# Side-chain substitutions in a minibinder against a conserved crenarchaeal protein

The binder, a helical protein of 63 residues, covered a surface where helices, strands and loops meet on a conserved crenarchaeal protein from Sulfolobaceae. All structures and binding effects described here were predicted by computation, not measured experimentally.

Target sequence: MGRINIAADEKLVKELEQEAKKKGYTMYAVTNLAIQAMVEALREGNAETLLSLIEYYKIVKDLELIPVTTWYLENLIRIAYEHDSNRVTEICESAGIQLASYLKTKVTGLNDIINIYDKIRTILPVKDVFLKQDEDGIVIRITGSGFGLESTTCASVIFRKILEEYGFRVNQVSATPGGIIVYKIALLSAKEP

Starting binder sequence: DDDDDFDEDSEDFQEFLEEMKEEMPKLYAEYQAYRNGELSPERRRNFRLLMLLFFMQWLRKRQ

Computed backbone of the complex, before any changes:
Amino acid sequence: MGRINIAADEKLVKELEQEAKKKGYTMYAVTNLAIQAMVEALREGNAETLLSLIEYYKIVKDLELIPVTTWYLENLIRIAYEHDSNRVTEICESAGIQLASYLKTKVTGLNDIINIYDKIRTILPVKDVFLKQDEDGIVIRITGSGFGLESTTCASVIFRKILEEYGFRVNQVSATPGGIIVYKIALLSAKEP
Amino acid sequence: DDDDDFDEDSEDFQEFLEEMKEEMPKLYAEYQAYRNGELSPERRRNFRLLMLLFFMQWLRKRQ
């Protein structure tokens, strides 16, 4: 069992020591676990990958998420829409409201905004979000992964509710098979009656 | 300090503003209302989020 010296920030080491003491870990044990975790994170991507995985775990726990295959989800949604589209729409709206409430508790600053794109990807099947000003308002295009019409429609309802819960007025929505959703939202007035 | 996390004095943000002024004049007018305290508290928060999303998009395109 070899030991070596490494340089580390004193504040971070003290924080680690405090948390380790609360959980009954020796500094040796928790340091080796941290190194092992960072080695695995570097193999999968980069050093920031580990912190992103911790955030993903929090989201999964907070929203009680379960992973399912896209094939399973696509078939269930298609069958549900064929039998009761109004009820499916209500469920999609409720999911949007729940997600908006969660996001309002998490997005408090610039660092949160910088990471919102990655959080959207881990919660929803979103590949890209593009914004531009149009003559009549703001255009938001959301691109997902290879979804059928029914899944894209439900996603469009979810995202519409998020926009509305954040106070944006949605004037137009289009949903295209393949997971492409385009919104036109009203510009926010400088003054209100 | 009113919970704004982005640096409006940064060189990048100033360059973004110049581009926004030319290419998105209606959004820029709303930015001016935001700066002048002319938005309600609710609309100020919503606009700040929208503008930060545009700024993040602009930063990504430049990198």

The binder's third helix lay across largely nonpolar target residues, including L110, I113, I114, L131, I138 and F168. Its second helix ran beside target Q133, L187 and L188. Each candidate was made from, and compared with, the best design so far, called the baseline. All substitutions were in the binder.

## 1. E23R + L50W

Predicted affinity was lower with E23R + L50W, and the candidate could not be placed reliably on the target. Binder E23, in the first helix, had made no lasting contact, whereas L50 in the third helix had packed against target I138 and F168. Tryptophan may have fitted that site poorly, although the charge reversal could also have contributed.

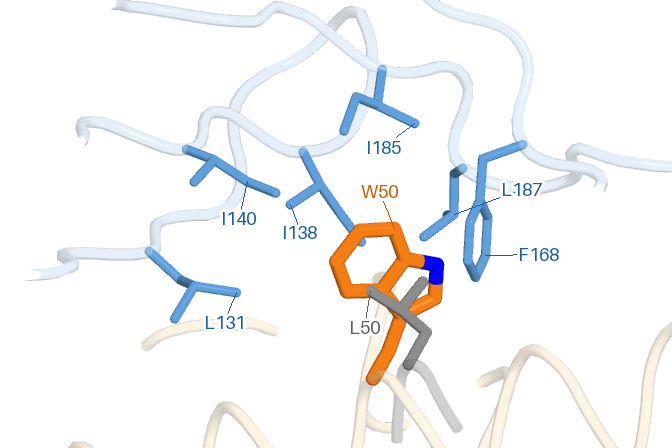
L50W, with the old side chain in gray, the new one in orange, and target residues including L131, I138 and F168 in blue. Each close-up shows one of several predicted models, with close polar atoms joined by dashes; some don't hold up in repeat predictions, and the text doesn't count them.

## 2. F47H

F47H was predicted to weaken binding and left the binding geometry uncertain. The phenylalanine, in the third helix, had rested against target L188. Histidine kept a ring but made it smaller and more polar, probably a poorer match for a leucine side chain.

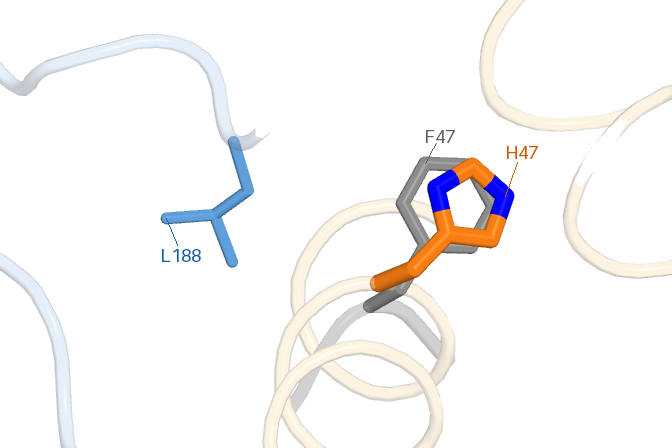
F47H beside target L188.

## 3. E38F + F47T

The predicted effect of E38F + F47T was negative, with no dependable placement. Binder E38 sat in a loop without a persistent target contact. Threonine, like histidine, put a smaller, more polar group at the position that had faced target L188. This could explain the loss, but E38F was not tested separately.

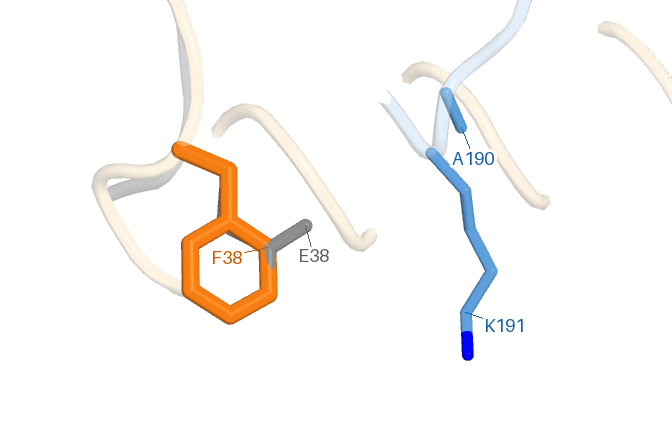
E38F with target A190 and K191.

## 4. P25L + F54M

Predicted affinity decreased sharply with P25L + F54M, and no clear binding mode emerged. Binder P25, in the second helix, had only grazed target Q133, while F54 in the third helix had packed against target L131, K132 and I138. Flexible methionine may have been unable to replace the flat ring. Removing proline could also have altered the binder's backbone.

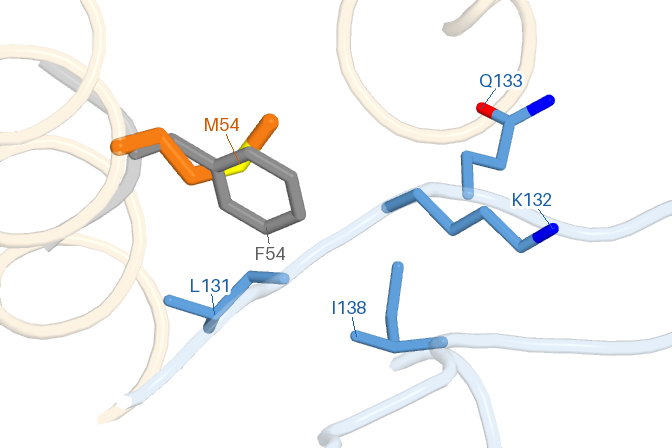
F54M, superimposed on the baseline's pose, with target L131, K132, Q133 and I138.

## 5. L39V + R43Y

L39V + R43Y left predicted affinity essentially unchanged, so the baseline was kept. Loop position 39 made no consistent target contact with either side chain. In the third helix, R43 had formed a salt bridge with target E192, and tyrosine instead packed against target L188. Elsewhere, binder D5 gained a hydrogen bond to target N111, and binder N46 lost its packing on target F168. Either the salt bridge contributed little or the new contacts offset it.

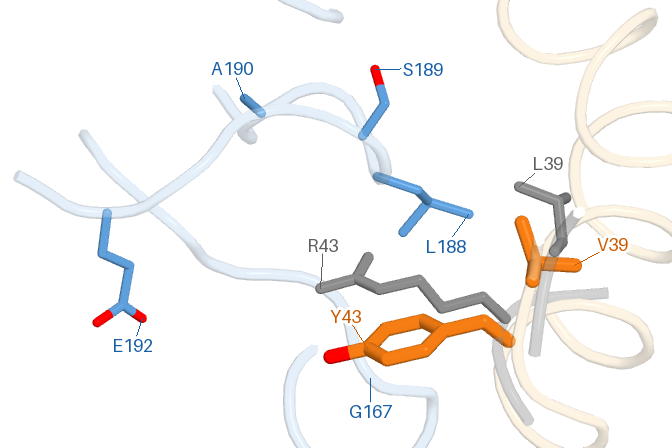
R43Y and L39V with target G167, L188, S189, A190 and E192.

## 6. K26F

With K26F, predicted affinity was lower and the binder's position was poorly defined. The lysine, in the second helix, had packed against target Q133 and L187. It had also hydrogen-bonded to the backbone of target E135 and, through its own backbone, to Q133. A bulky, rigid ring may have been hard to accommodate where an aliphatic chain had lain.

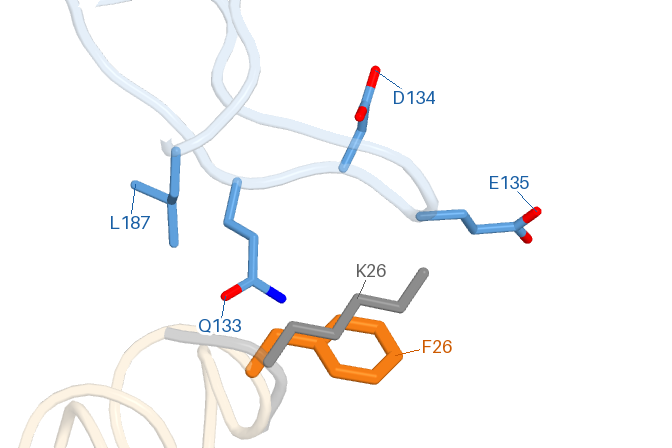
K26F with target Q133, D134, E135 and L187.

## 7. E38V + F54E

The modelled interface deteriorated severely with E38V + F54E, leaving no credible arrangement of the two proteins. Glutamate at binder position 54 replaced the ring that had covered target L131, K132 and I138. Burying a charge beside leucine and isoleucine is generally costly, which makes F54E a likelier cause than the change at loop residue E38, outside the interface.

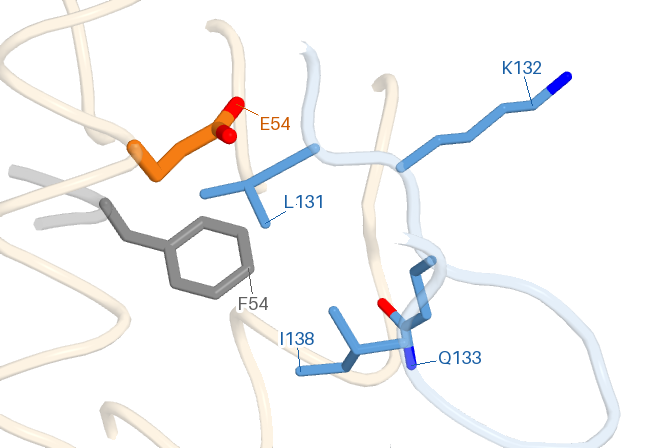
F54E with target L131, K132, Q133 and I138.

## 8. M24L

M24L was predicted to weaken binding, and its placement was unreliable. Binder M24, in the loop before the second helix, had packed against target Q133. Leucine is similarly nonpolar but shorter and branched, so shape may have mattered here. The contacts offered no firmer explanation.

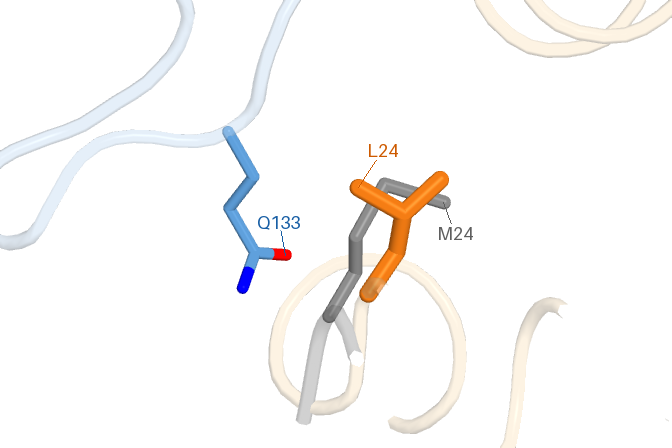
M24L beside target Q133.

## 9. L50V + Q57N

Predicted affinity decreased with L50V + Q57N, and the complex was not clearly defined. Both substitutions shortened side chains in the third helix. L50 had reached target I138 and F168, while Q57 had packed against target F130 and L131 and hydrogen-bonded to the L131 backbone. Lost reach at either site could account for the result.

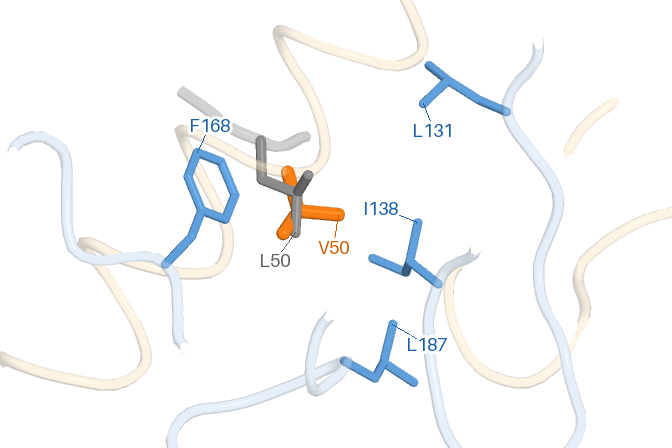
L50V with target L131, I138, F168 and L187.

## 10. E30M

The predicted effect of E30M was neutral, and it was not carried forward. In the second helix, glutamate had packed against target L187 and L188 and hydrogen-bonded to the L188 backbone. Methionine lost that bond and packed against L188 and S189. Nonpolar contact apparently served about as well as the polar interaction.

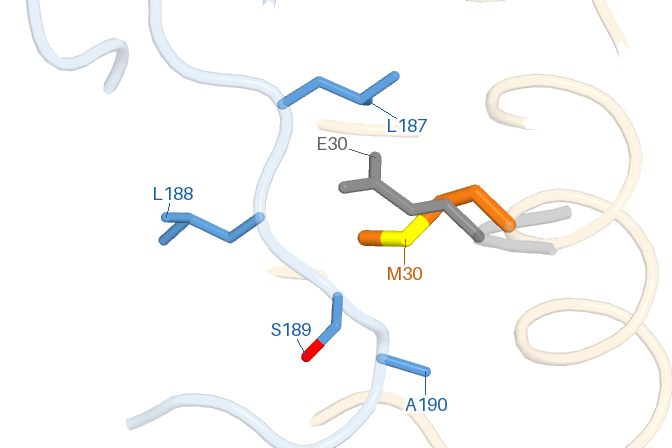
E30M with target L187, L188, S189 and A190.

## 11. D5E + Q57S

Predicted affinity was much lower with D5E + Q57S, and no trustworthy pose was obtained. Binder D5, in the N-terminal loop, had only brushed target L110. Serine at position 57 was probably too short to reproduce glutamine's packing on target F130 and L131 or its bond to the L131 backbone. This agreed with the asparagine candidate, although neither isolated position 57.

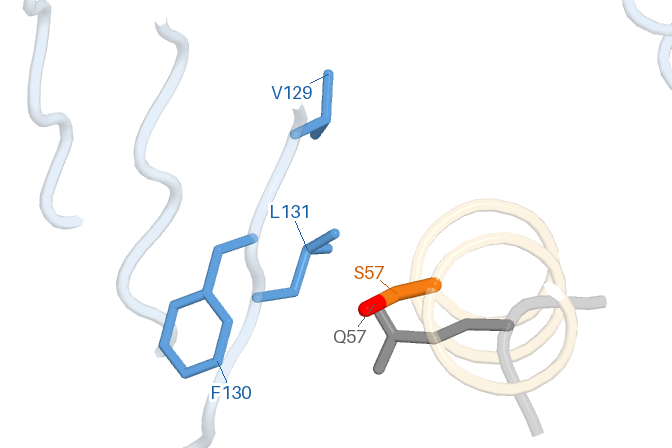
Q57S with target V129, F130 and L131.

## 12. N46T

N46T was predicted to strengthen binding greatly and became the baseline. In the third helix, asparagine had hydrogen-bonded to the backbone of target Y166 and packed against target F168. Threonine kept both interactions and added packing on target G167 and L188. Its combination of a hydroxyl and a methyl group plausibly suited a site with backbone polar groups beside nonpolar side chains.

Farther away, binder D4 gained packing on target G109 and a hydrogen bond to the backbone of target L110. Binder R43 came close to target R169, a potentially repulsive pairing that did not prevent the gain.

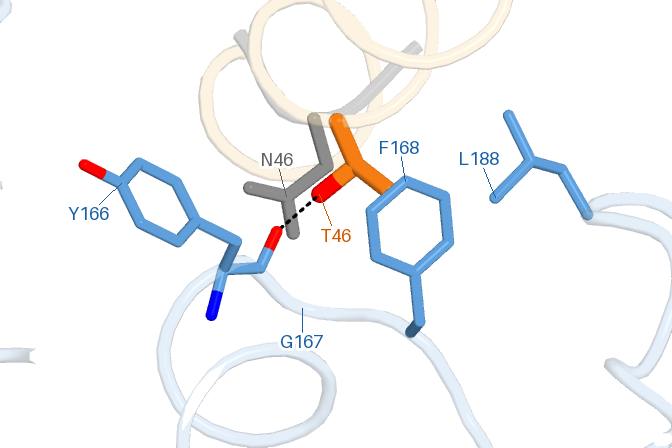
N46T with target Y166, G167, F168 and L188.

## 13. K26L + R48Q

Predicted affinity increased with K26L + R48Q, and both substitutions were carried forward. Leucine gave up lysine's hydrogen bond to the backbone of target E135 but kept the packing on target Q133 and L187 and its own backbone bond to Q133. Together with K26F, this suggested that the site preferred an aliphatic chain to a ring and did not need a charge. In the third helix, R48 had made no stable contact, and glutamine only skimmed target L110. The gain could not be assigned to either substitution alone.

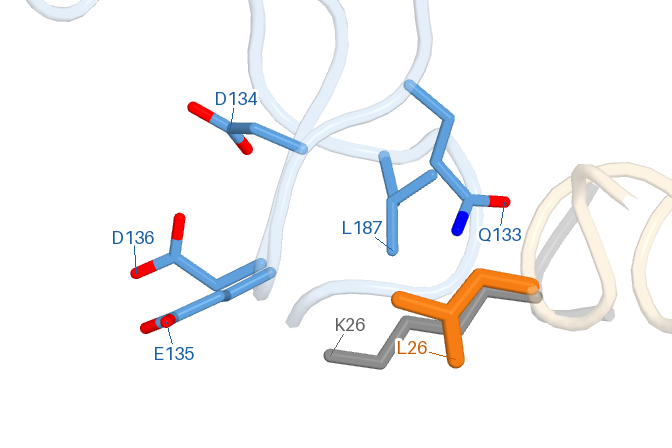
K26L with target Q133, D134, E135, D136 and L187.

## 14. L49I + L52V

Predicted affinity held roughly level with L49I + L52V, and neither was adopted. Both third-helix positions kept their target partners: I113, Y166 and F168 for position 49, and L110, I113 and I114 for position 52. Binder D4 lost packing on target L110, and binder E30 lost packing on target S189. This nonpolar patch appeared to accept modest changes in side-chain shape.

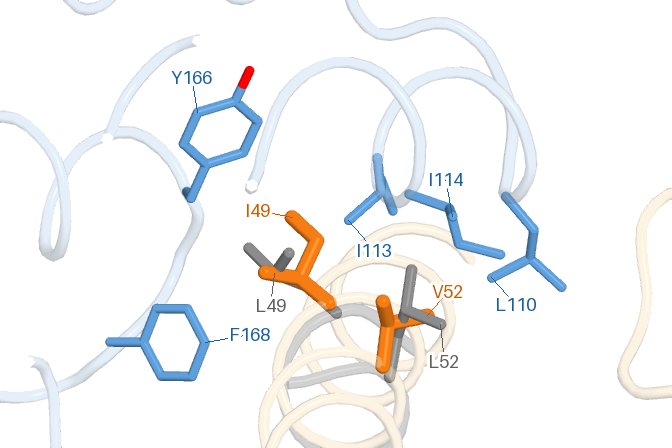
L49I and L52V with target L110, I113, I114, Y166 and F168.

## 15. D1S + E11P

D1S + E11P had no appreciable predicted effect, so the baseline stood. Neither the N-terminal residue nor position 11 in the first helix engaged the target consistently, before or after substitution. Binder D4 lost its contacts with target G109 and L110, including the hydrogen bond, which suggested that they contributed little.

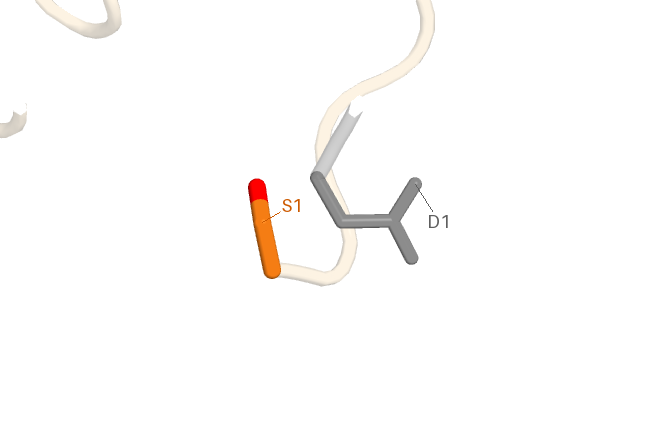
D1S, with no target residue near enough to be drawn.

## 16. L52V

The modelled interface neither improved nor deteriorated noticeably with L52V alone, and leucine was retained. The shorter valine still packed against target I113 and I114 but no longer reached L110. Binder R43 also ceased to lie close to target R169. The L110 contact was apparently dispensable, unless reduced charge repulsion compensated for it.

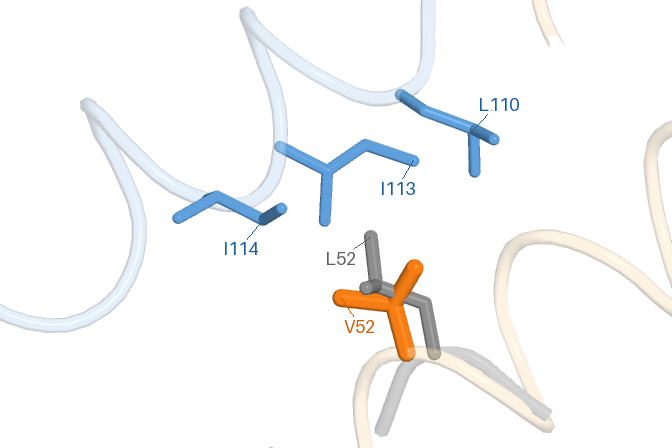
L52V with target L110, I113 and I114.

## 17. L27Q + L53S

The predicted effect of L27Q + L53S was strongly negative, and the binder had no well-defined position. Binder L27, in the second helix, had bonded to target Q133 through its backbone, which glutamine could in principle also do. L53, in the third helix, had packed against target Y117 and L131. Small, polar serine probably left that surface poorly covered, although L27Q might also have disturbed the binder's fold.

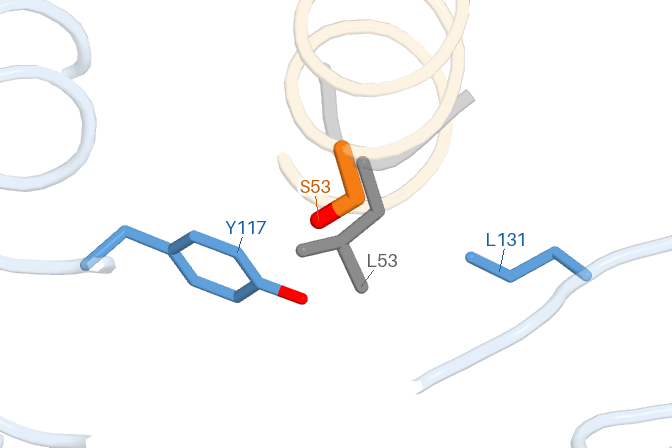
L53S, superimposed on the baseline's pose, with target Y117 and L131.

## Final design and target preferences

The best design was candidate 13, carrying K26L + N46T + R48Q. Its predicted affinity was much higher than that of the starting binder, and its interface was modelled with confidence.

Final binder sequence: DDDDDFDEDSEDFQEFLEEMKEEMPLLYAEYQAYRNGELSPERRRTFQLLMLLFFMQWLRKRQ

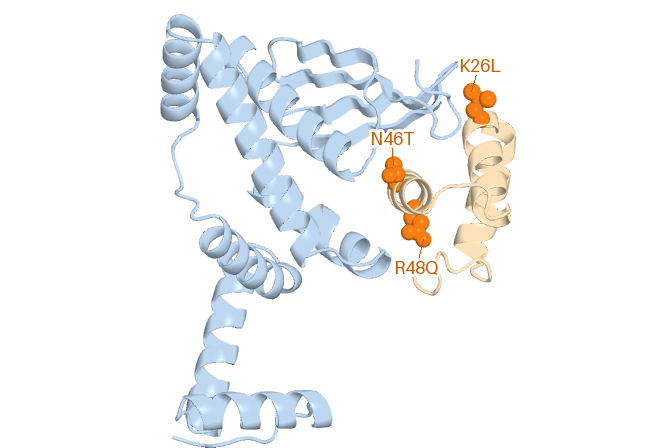
The final complex, with the target in pale blue, the binder in pale orange and the side chains that differ from the start as orange spheres.

The predictions favored a nonpolar face on the binder's third helix: F47 against target L188, L50 against I138 and F168, L53 against Y117 and L131, and F54 against L131, K132 and I138. Flanking polar residues bonded to the target backbone, with T46 at Y166 and the longer Q57 at L131. Threonine at position 46 was the clearest individual gain. Near target Q133, the predictions favored methionine at binder position 24 and an aliphatic chain at 26.

Binder positions 30, 43, 49 and 52 tolerated the alternatives tried, and the D4 contacts appeared optional. The predictions argued against histidine at 47, leucine at 24 and phenylalanine at 26. On the weaker evidence of paired substitutions, they also disfavored resizing L50, replacing the F54 ring, shortening Q57 and placing small polar residues at 47 or 53.